Mutating a minibinder against a DUF2922 domain-containing protein

The starting design is a 75-residue minibinder that lays two short strands and a helix against its target, a DUF2922 domain-containing protein from Bacillota.

Target sequence: MANSRLEMIFKNQLDKRTTISIDNPRDDLTDMEVSTAMNEIILKNIFNSSGGDLVAIAGARIVTTNVQELNIA

Starting design: MSELERELEEAAEELAEALGIRIEDGGIRINPANARYLIELIMRLASDVPEDKIEERIEEFEEIAEEVERRRRRR

Predicted complex (target, then binder):
Amino acid sequence: MANSRLEMIFKNQLDKRTTISIDNPRDDLTDMEVSTAMNEIILKNIFNSSGGDLVAIAGARIVTTNVQELNIA
Amino acid sequence: MSELERELEEAAEELAEALGIRIEDGGIRINPANARYLIELIMRLASDVPEDKIEERIEEFEEIAEEVERRRRRR
Repeated sequence: MANSRLEMIFKNQLDKRTTISIDNPRDDLTDMEVSTAMNEIILKNIFNSSGGDLVAIAGARIVTTNVQELNIA
Repeated sequence: MSELERELEEAAEELAEALGIRIEDGGIRINPANARYLIELIMRLASDVPEDKIEERIEEFEEIAEEVERRRRRR
């Protein structure tokens, strides 16, 4: 099974980007579901940041990693 | 940092691990007052979430956070 994560990218009050990642996102996630969750994170202050609150969505992506073992020995 | 605050940070790390979340910026922390919203959010976004283990971890996190807050409010 491929190793996947959802990376949610925010900006804080100092205009710095910060990323919160979720392991094993659902295969059937929609852009709307992710956007809704990110807005909820901002509105409900689920996380605190050393640069202030998370205040804006900066982006989101699904990252999939595949590993191929090479036979070099 | 006080011993109790260290316990709070460790409890938050255990909760994050159970939820399958990674916080890439060391300055980001789970807000104890709103941590139960995080469970709902993870249940909507992720597959194969171990709900019973998460409930145990968030109860521990919330209890330690309440104790930290109680000590900070002493006159």

The binder's strands pair with the target backbone around target Ser21 and Asn48, while binder Ile21, Ile23, Ile28, Ile30 and Leu38 gather around target Phe47. The binder's second helix covers target Ile22, Ala37 and Ile46, and the following loop meets target Asn24. Below, residues belong to the binder unless marked as the target's. Nothing here is measured experimentally; all structures and binding effects are computational predictions.

1. According to the structural model, p.Ile42Leu with p.Arg44Leu leaves binding about the same. In the second helix, Leu42 still touches target Ile22, while Leu44 trades a salt bridge with target Glu40 for packing against target Glu33 and Ala37. The exchange may roughly balance, and the starting design is retained.

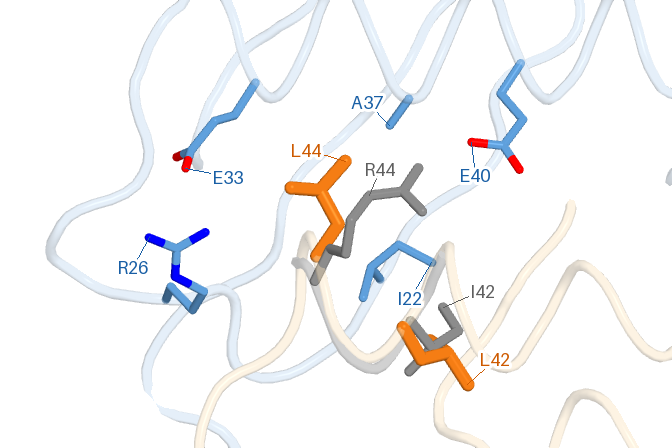
Mutations p.Ile42Leu and p.Arg44Leu, with old side chains in gray, new ones in orange, and target Ile22, Arg26, Glu33, Ala37 and Glu40 in blue. Dashes in these pictures mark polar contacts in a single prediction; some don't hold up in repeat predictions, and the text doesn't count them.

2. Versus the best design so far, p.Asn31Ser with p.Asn34Asp is predicted to bind far worse. Both loop asparagines hydrogen-bond to the target backbone, whereas Ser31 makes no lasting contact and Asp34 only rests against target Ile46. Serine may be too short, and aspartate lacks the amide donor, but their effects cannot be separated.

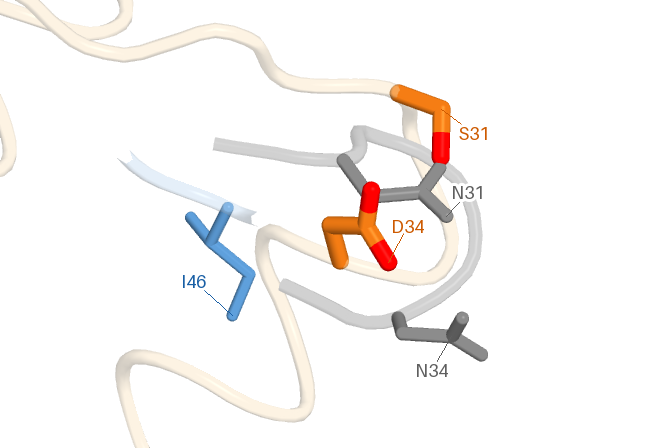
Mutations p.Asn31Ser and p.Asn34Asp near target Ile46, with the old binder laid onto the new pose.

3. With p.Arg44Pro, the binder is predicted to underperform the best design so far. The backbone hydrogen bond to target Arg26 survives, but the salt bridge goes. Unlike leucine, proline supplies no replacement packing, and it may also distort the helix.

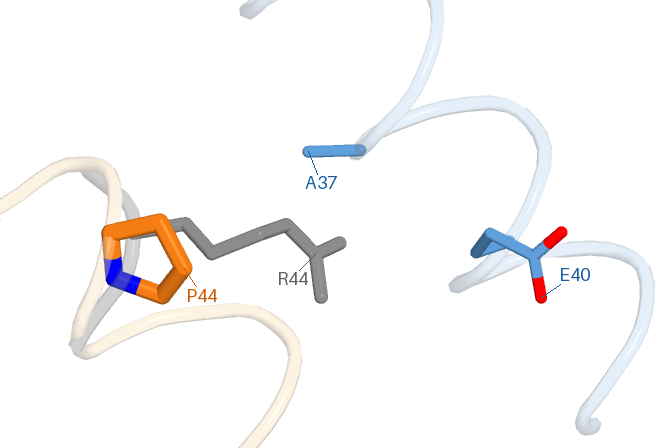
Mutation p.Arg44Pro near target Ala37 and Glu40.

4. In the model, p.Ile28Met with p.Ala46Gln decreases binding. On the second strand, Met28 keeps target Phe47 but loses target Thr18 and Ser49, and neighboring backbone hydrogen bonds disappear. In the loop, Gln46 reaches target Ile22 and Asp23, which alanine only grazes, but this apparently fails to compensate.

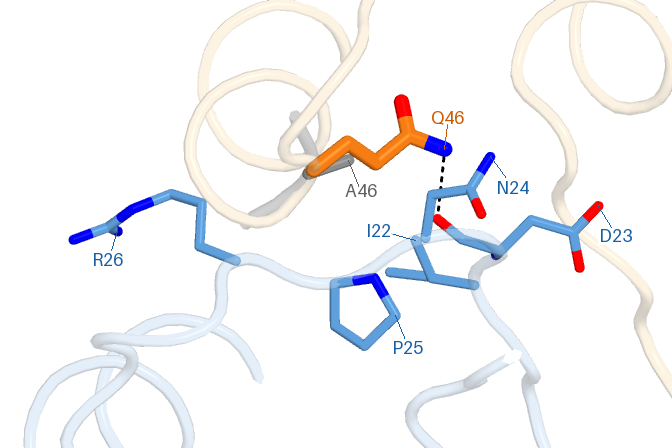
Mutation p.Ala46Gln beside target Ile22 through Arg26.

5. Against the best design so far, p.Gly20Ile with p.Ile30Leu is expected to bind far worse. Loop residue 20 keeps its backbone bond to target Asp23 and adds packing there, while Leu30 touches target Ile46 as well as Phe47. These added contacts do not explain the decline.

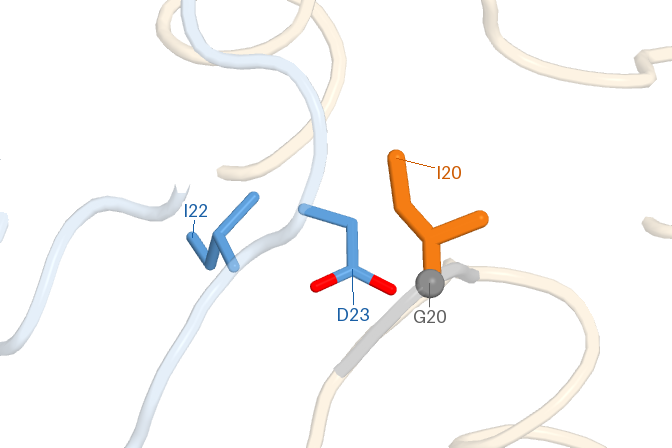
Mutation p.Gly20Ile near target Ile22 and Asp23.

6. Carrying p.Ser47Asp, the binder outperforms the best design so far in the prediction. In the loop after the second helix, Asp47 gives up serine's side-chain hydrogen bond to target Asn24, keeps the backbone one, and settles against target Arg26. That new contact plausibly helps, and the mutation is carried forward.

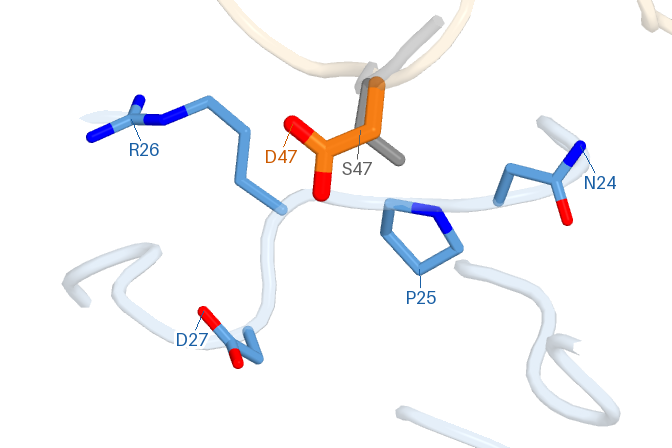
Mutation p.Ser47Asp beside target Asn24 through Asp27.

7. According to the model, p.Asp47Ala leaves binding essentially unaffected. Alanine still bonds through its backbone to target Asn24 and lies against target Arg26, suggesting that packing matters more here than negative charge. Asp47 stays.

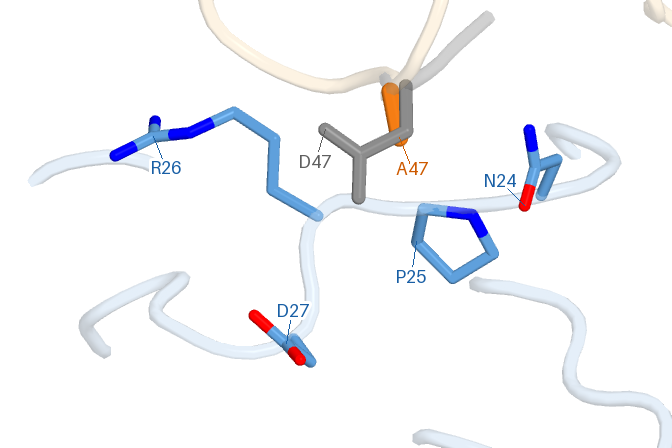
Mutation p.Asp47Ala beside target Asn24 through Asp27.

8. Compared with the best design so far, p.Ile30Val is predicted to bind far worse. Both side chains reach from the second strand to target Phe47, so the contacts alone give no explanation. Valine is one carbon smaller and may leave a gap beside the ring.

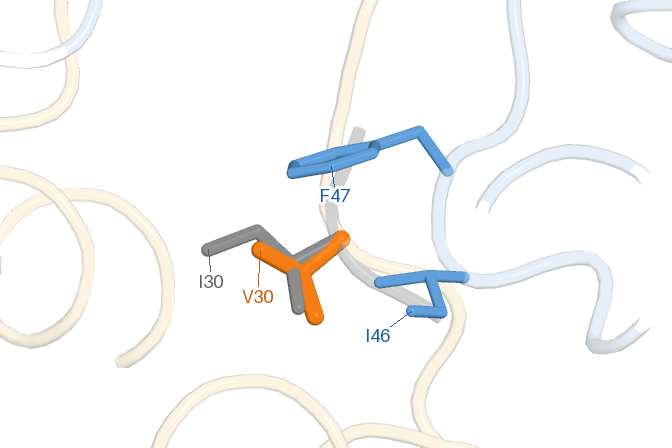
Mutation p.Ile30Val near target Ile46 and Phe47.

9. With p.Pro32Asn, the modelled binder underperforms the best design so far. Neither residue touches the target consistently. Proline's rigid ring may instead brace the loop that presents Asn31 and Asn34.

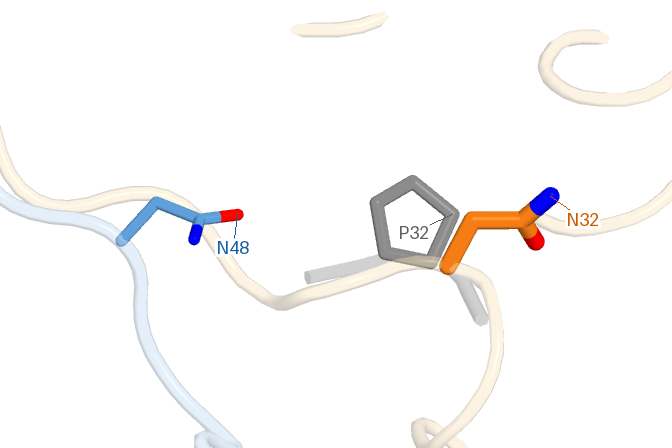
Mutation p.Pro32Asn near target Asn48.

10. The model indicates that p.Asn34Thr with p.Ile42Arg decreases binding. Thr34 loses the hydrogen bonds to the backbone of target Lys44 and Asn45. Arg42 exchanges hydrophobic contact with target Ile22 for a bond to the backbone of target Asp23. Either loss could be responsible.

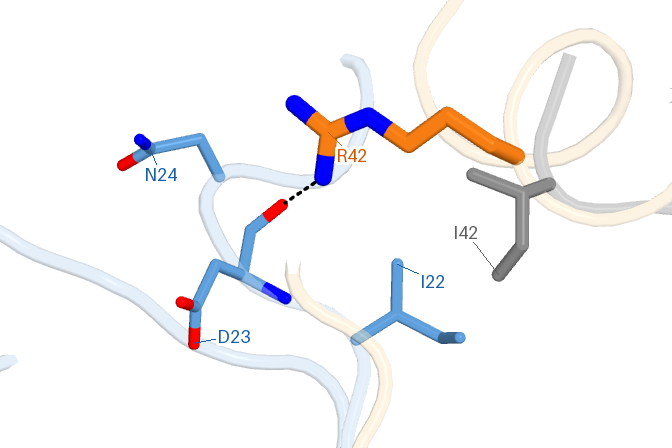
Mutation p.Ile42Arg near target Ile22, Asp23 and Asn24.

11. Versus the best design so far, p.Gly27Ser with p.Asn34Arg is predicted to bind better. Loop residue 27 keeps its backbone bond to target Ser50. Arg34 releases target Asn45 but still bonds to the backbone of target Lys44, and its long side chain lies against target Ile46. Asn31 also gains a hydrogen bond to target Asn48. Neither mutation can be credited alone, and both are carried forward.

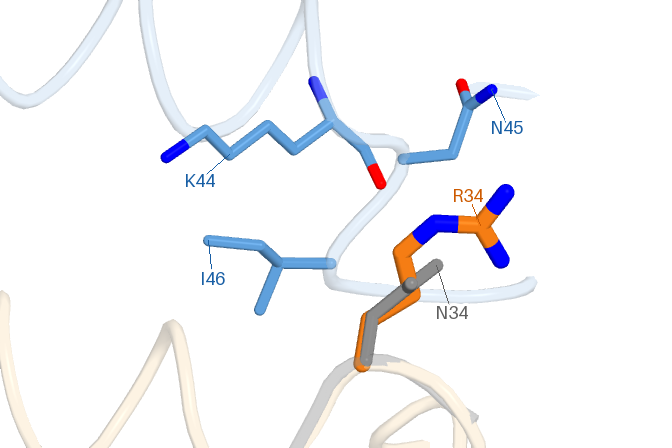
Mutation p.Asn34Arg near target Lys44, Asn45 and Ile46.

12. Given p.Ser27Gln, the binder is expected to underperform the best design so far. Glutamine meets target Ser50 through side-chain packing and a hydrogen bond, but the backbone pairing is lost. That pairing, which glycine and serine both make, seems more valuable.

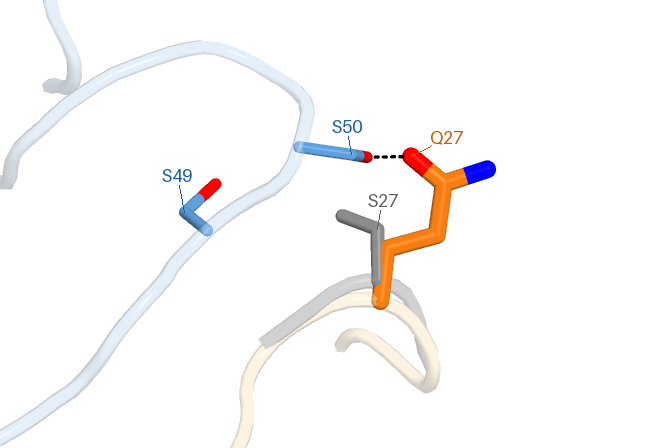
Mutation p.Ser27Gln near target Ser49 and Ser50.

13. According to the structural model, p.Ile21Val with p.Asp47Gly greatly decreases binding. On the first strand, residue 21 shifts from target Phe47 to target Ile22, while Gly47 loses contact with target Arg26. Glycine may also loosen its loop, though this trial cannot apportion the effect.

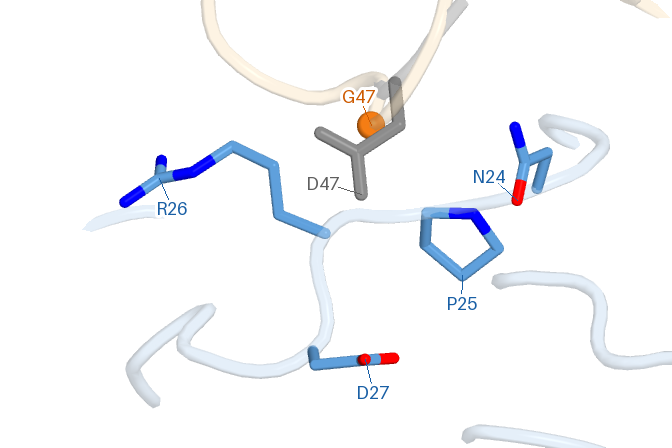
Mutation p.Asp47Gly beside target Asn24 through Asp27.

14. Relative to the best design so far, p.Asp47Gly with p.Glu55Arg is computed to bind far worse. Position 55, in the third helix, has no stable target contact either way. Gly47 again loses target Arg26, and Ile42 and Leu45 leave target Ile22. The recurrence casts suspicion on glycine.

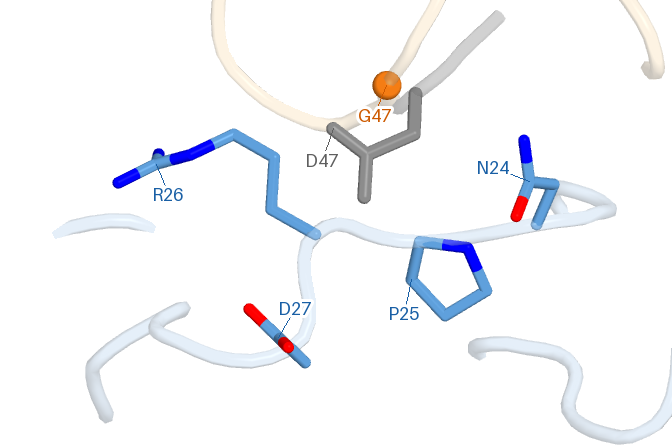
Mutation p.Asp47Gly with target Asn24, Pro25, Arg26 and Asp27.

15. With p.Tyr37Arg, the binder is predicted to perform like the best design so far. This helix position keeps target Ile46 and gains a salt bridge to target Glu40, but now places a positive charge near target Lys44, where tyrosine packs. The effects may cancel, and Tyr37 stays.

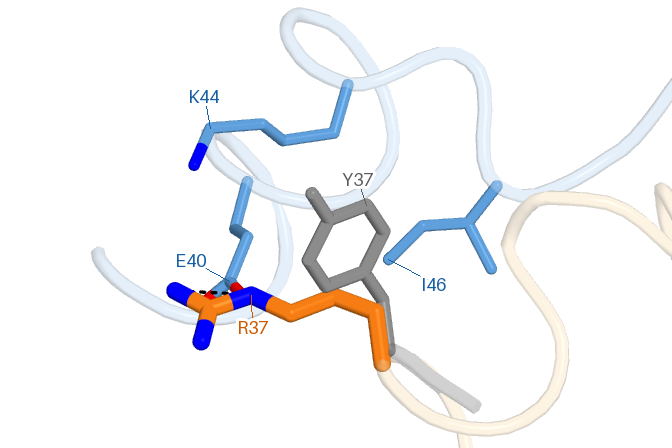
Mutation p.Tyr37Arg near target Glu40, Lys44 and Ile46.

16. In the model, p.Ile21Val with p.Ser27Gly leaves binding about the same, and neither is kept. Val21 loses target Phe47, while Gly27 preserves the backbone bond to target Ser50. Unless the two offset each other, this points to Gly47 as the main influence in trial 13, and to Arg34 in trial 11.

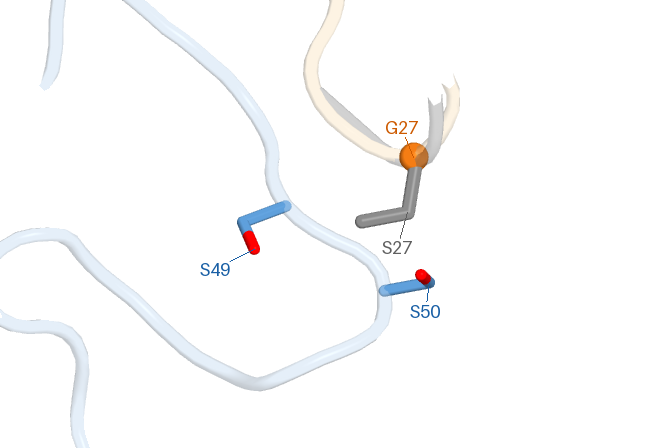
Mutation p.Ser27Gly near target Ser49 and Ser50.

17. Versus the best design so far, p.Asp47Gly with p.Asp48Ser is expected to bind far worse. Loop residue 48 makes no persistent target contact before or after. Gly47 keeps its backbone bond to target Asn24 but once more loses target Arg26, consistent with a need for a side chain here.

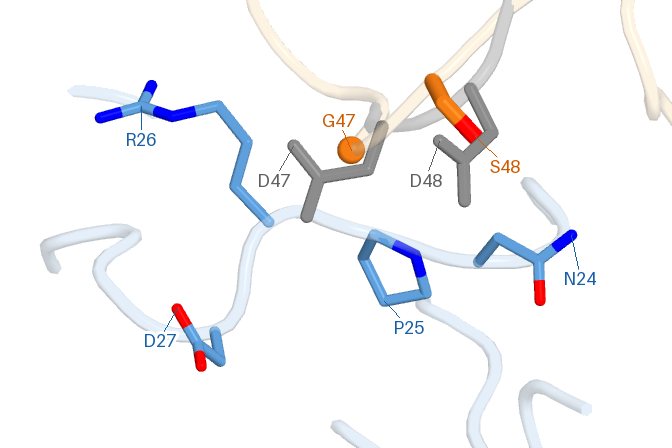
Mutations p.Asp47Gly and p.Asp48Ser beside target Asn24 through Asp27.

18. Bearing p.Asp48Tyr, the modelled binder underperforms the best design so far. Neither residue engages the target steadily, yet Asp47 loses target Arg26 and Ile21 loses target Phe47. The effect is probably indirect, perhaps through the shape of the loop.

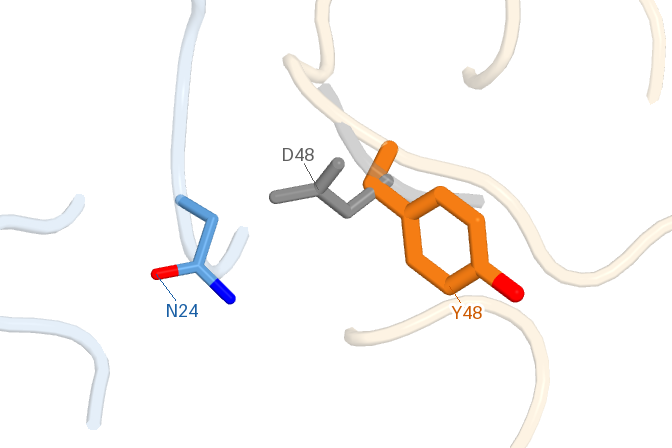
Mutation p.Asp48Tyr near target Asn24.

The best design overall comes from trial 11 and carries p.Gly27Ser, p.Asn34Arg and p.Ser47Asp. It is predicted to bind far better than the starting design, and its interface is modelled with confidence.

Final design: MSELERELEEAAEELAEALGIRIEDGSIRINPARARYLIELIMRLADDVPEDKIEERIEEFEEIAEEVERRRRRR

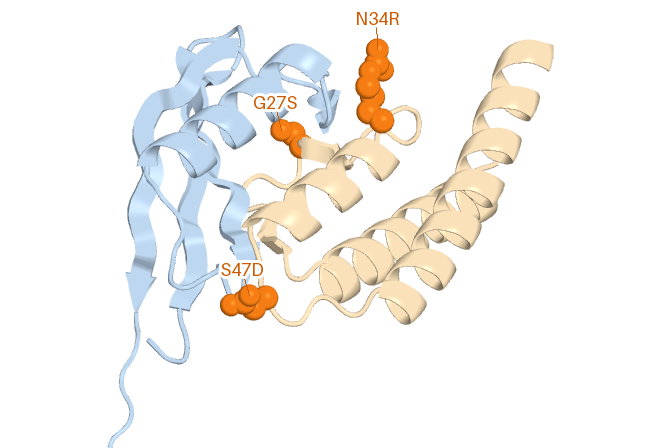
The final complex, with the target in pale blue, the binder in pale orange, and side chains that differ from the start as orange spheres.

Against this target, the predictions favor backbone pairing through binder residues 20, 22, 24, 27 and 29, together with hydrophobic cover for target Phe47 from Ile23, Ile28, Ile30 and Leu38. Position 30 appears to need isoleucine's exact shape, whereas position 21 seems more forgiving. Along the helix, the favored designs keep aliphatic side chains at 41, 42 and 45, facing target Ile22, Ala37 and Ile41, and position 37 accepts tyrosine or arginine.

In the loops, the predictions favor Asn31 and Pro32, a long hydrogen-bond donor such as arginine at 34, a small residue at 27, and aspartate or alanine at 47 against target Arg26. They disfavor glutamine at 27, valine at 30, asparagine at 32, proline at 44, tyrosine at 48, and every tested combination with glycine at 47.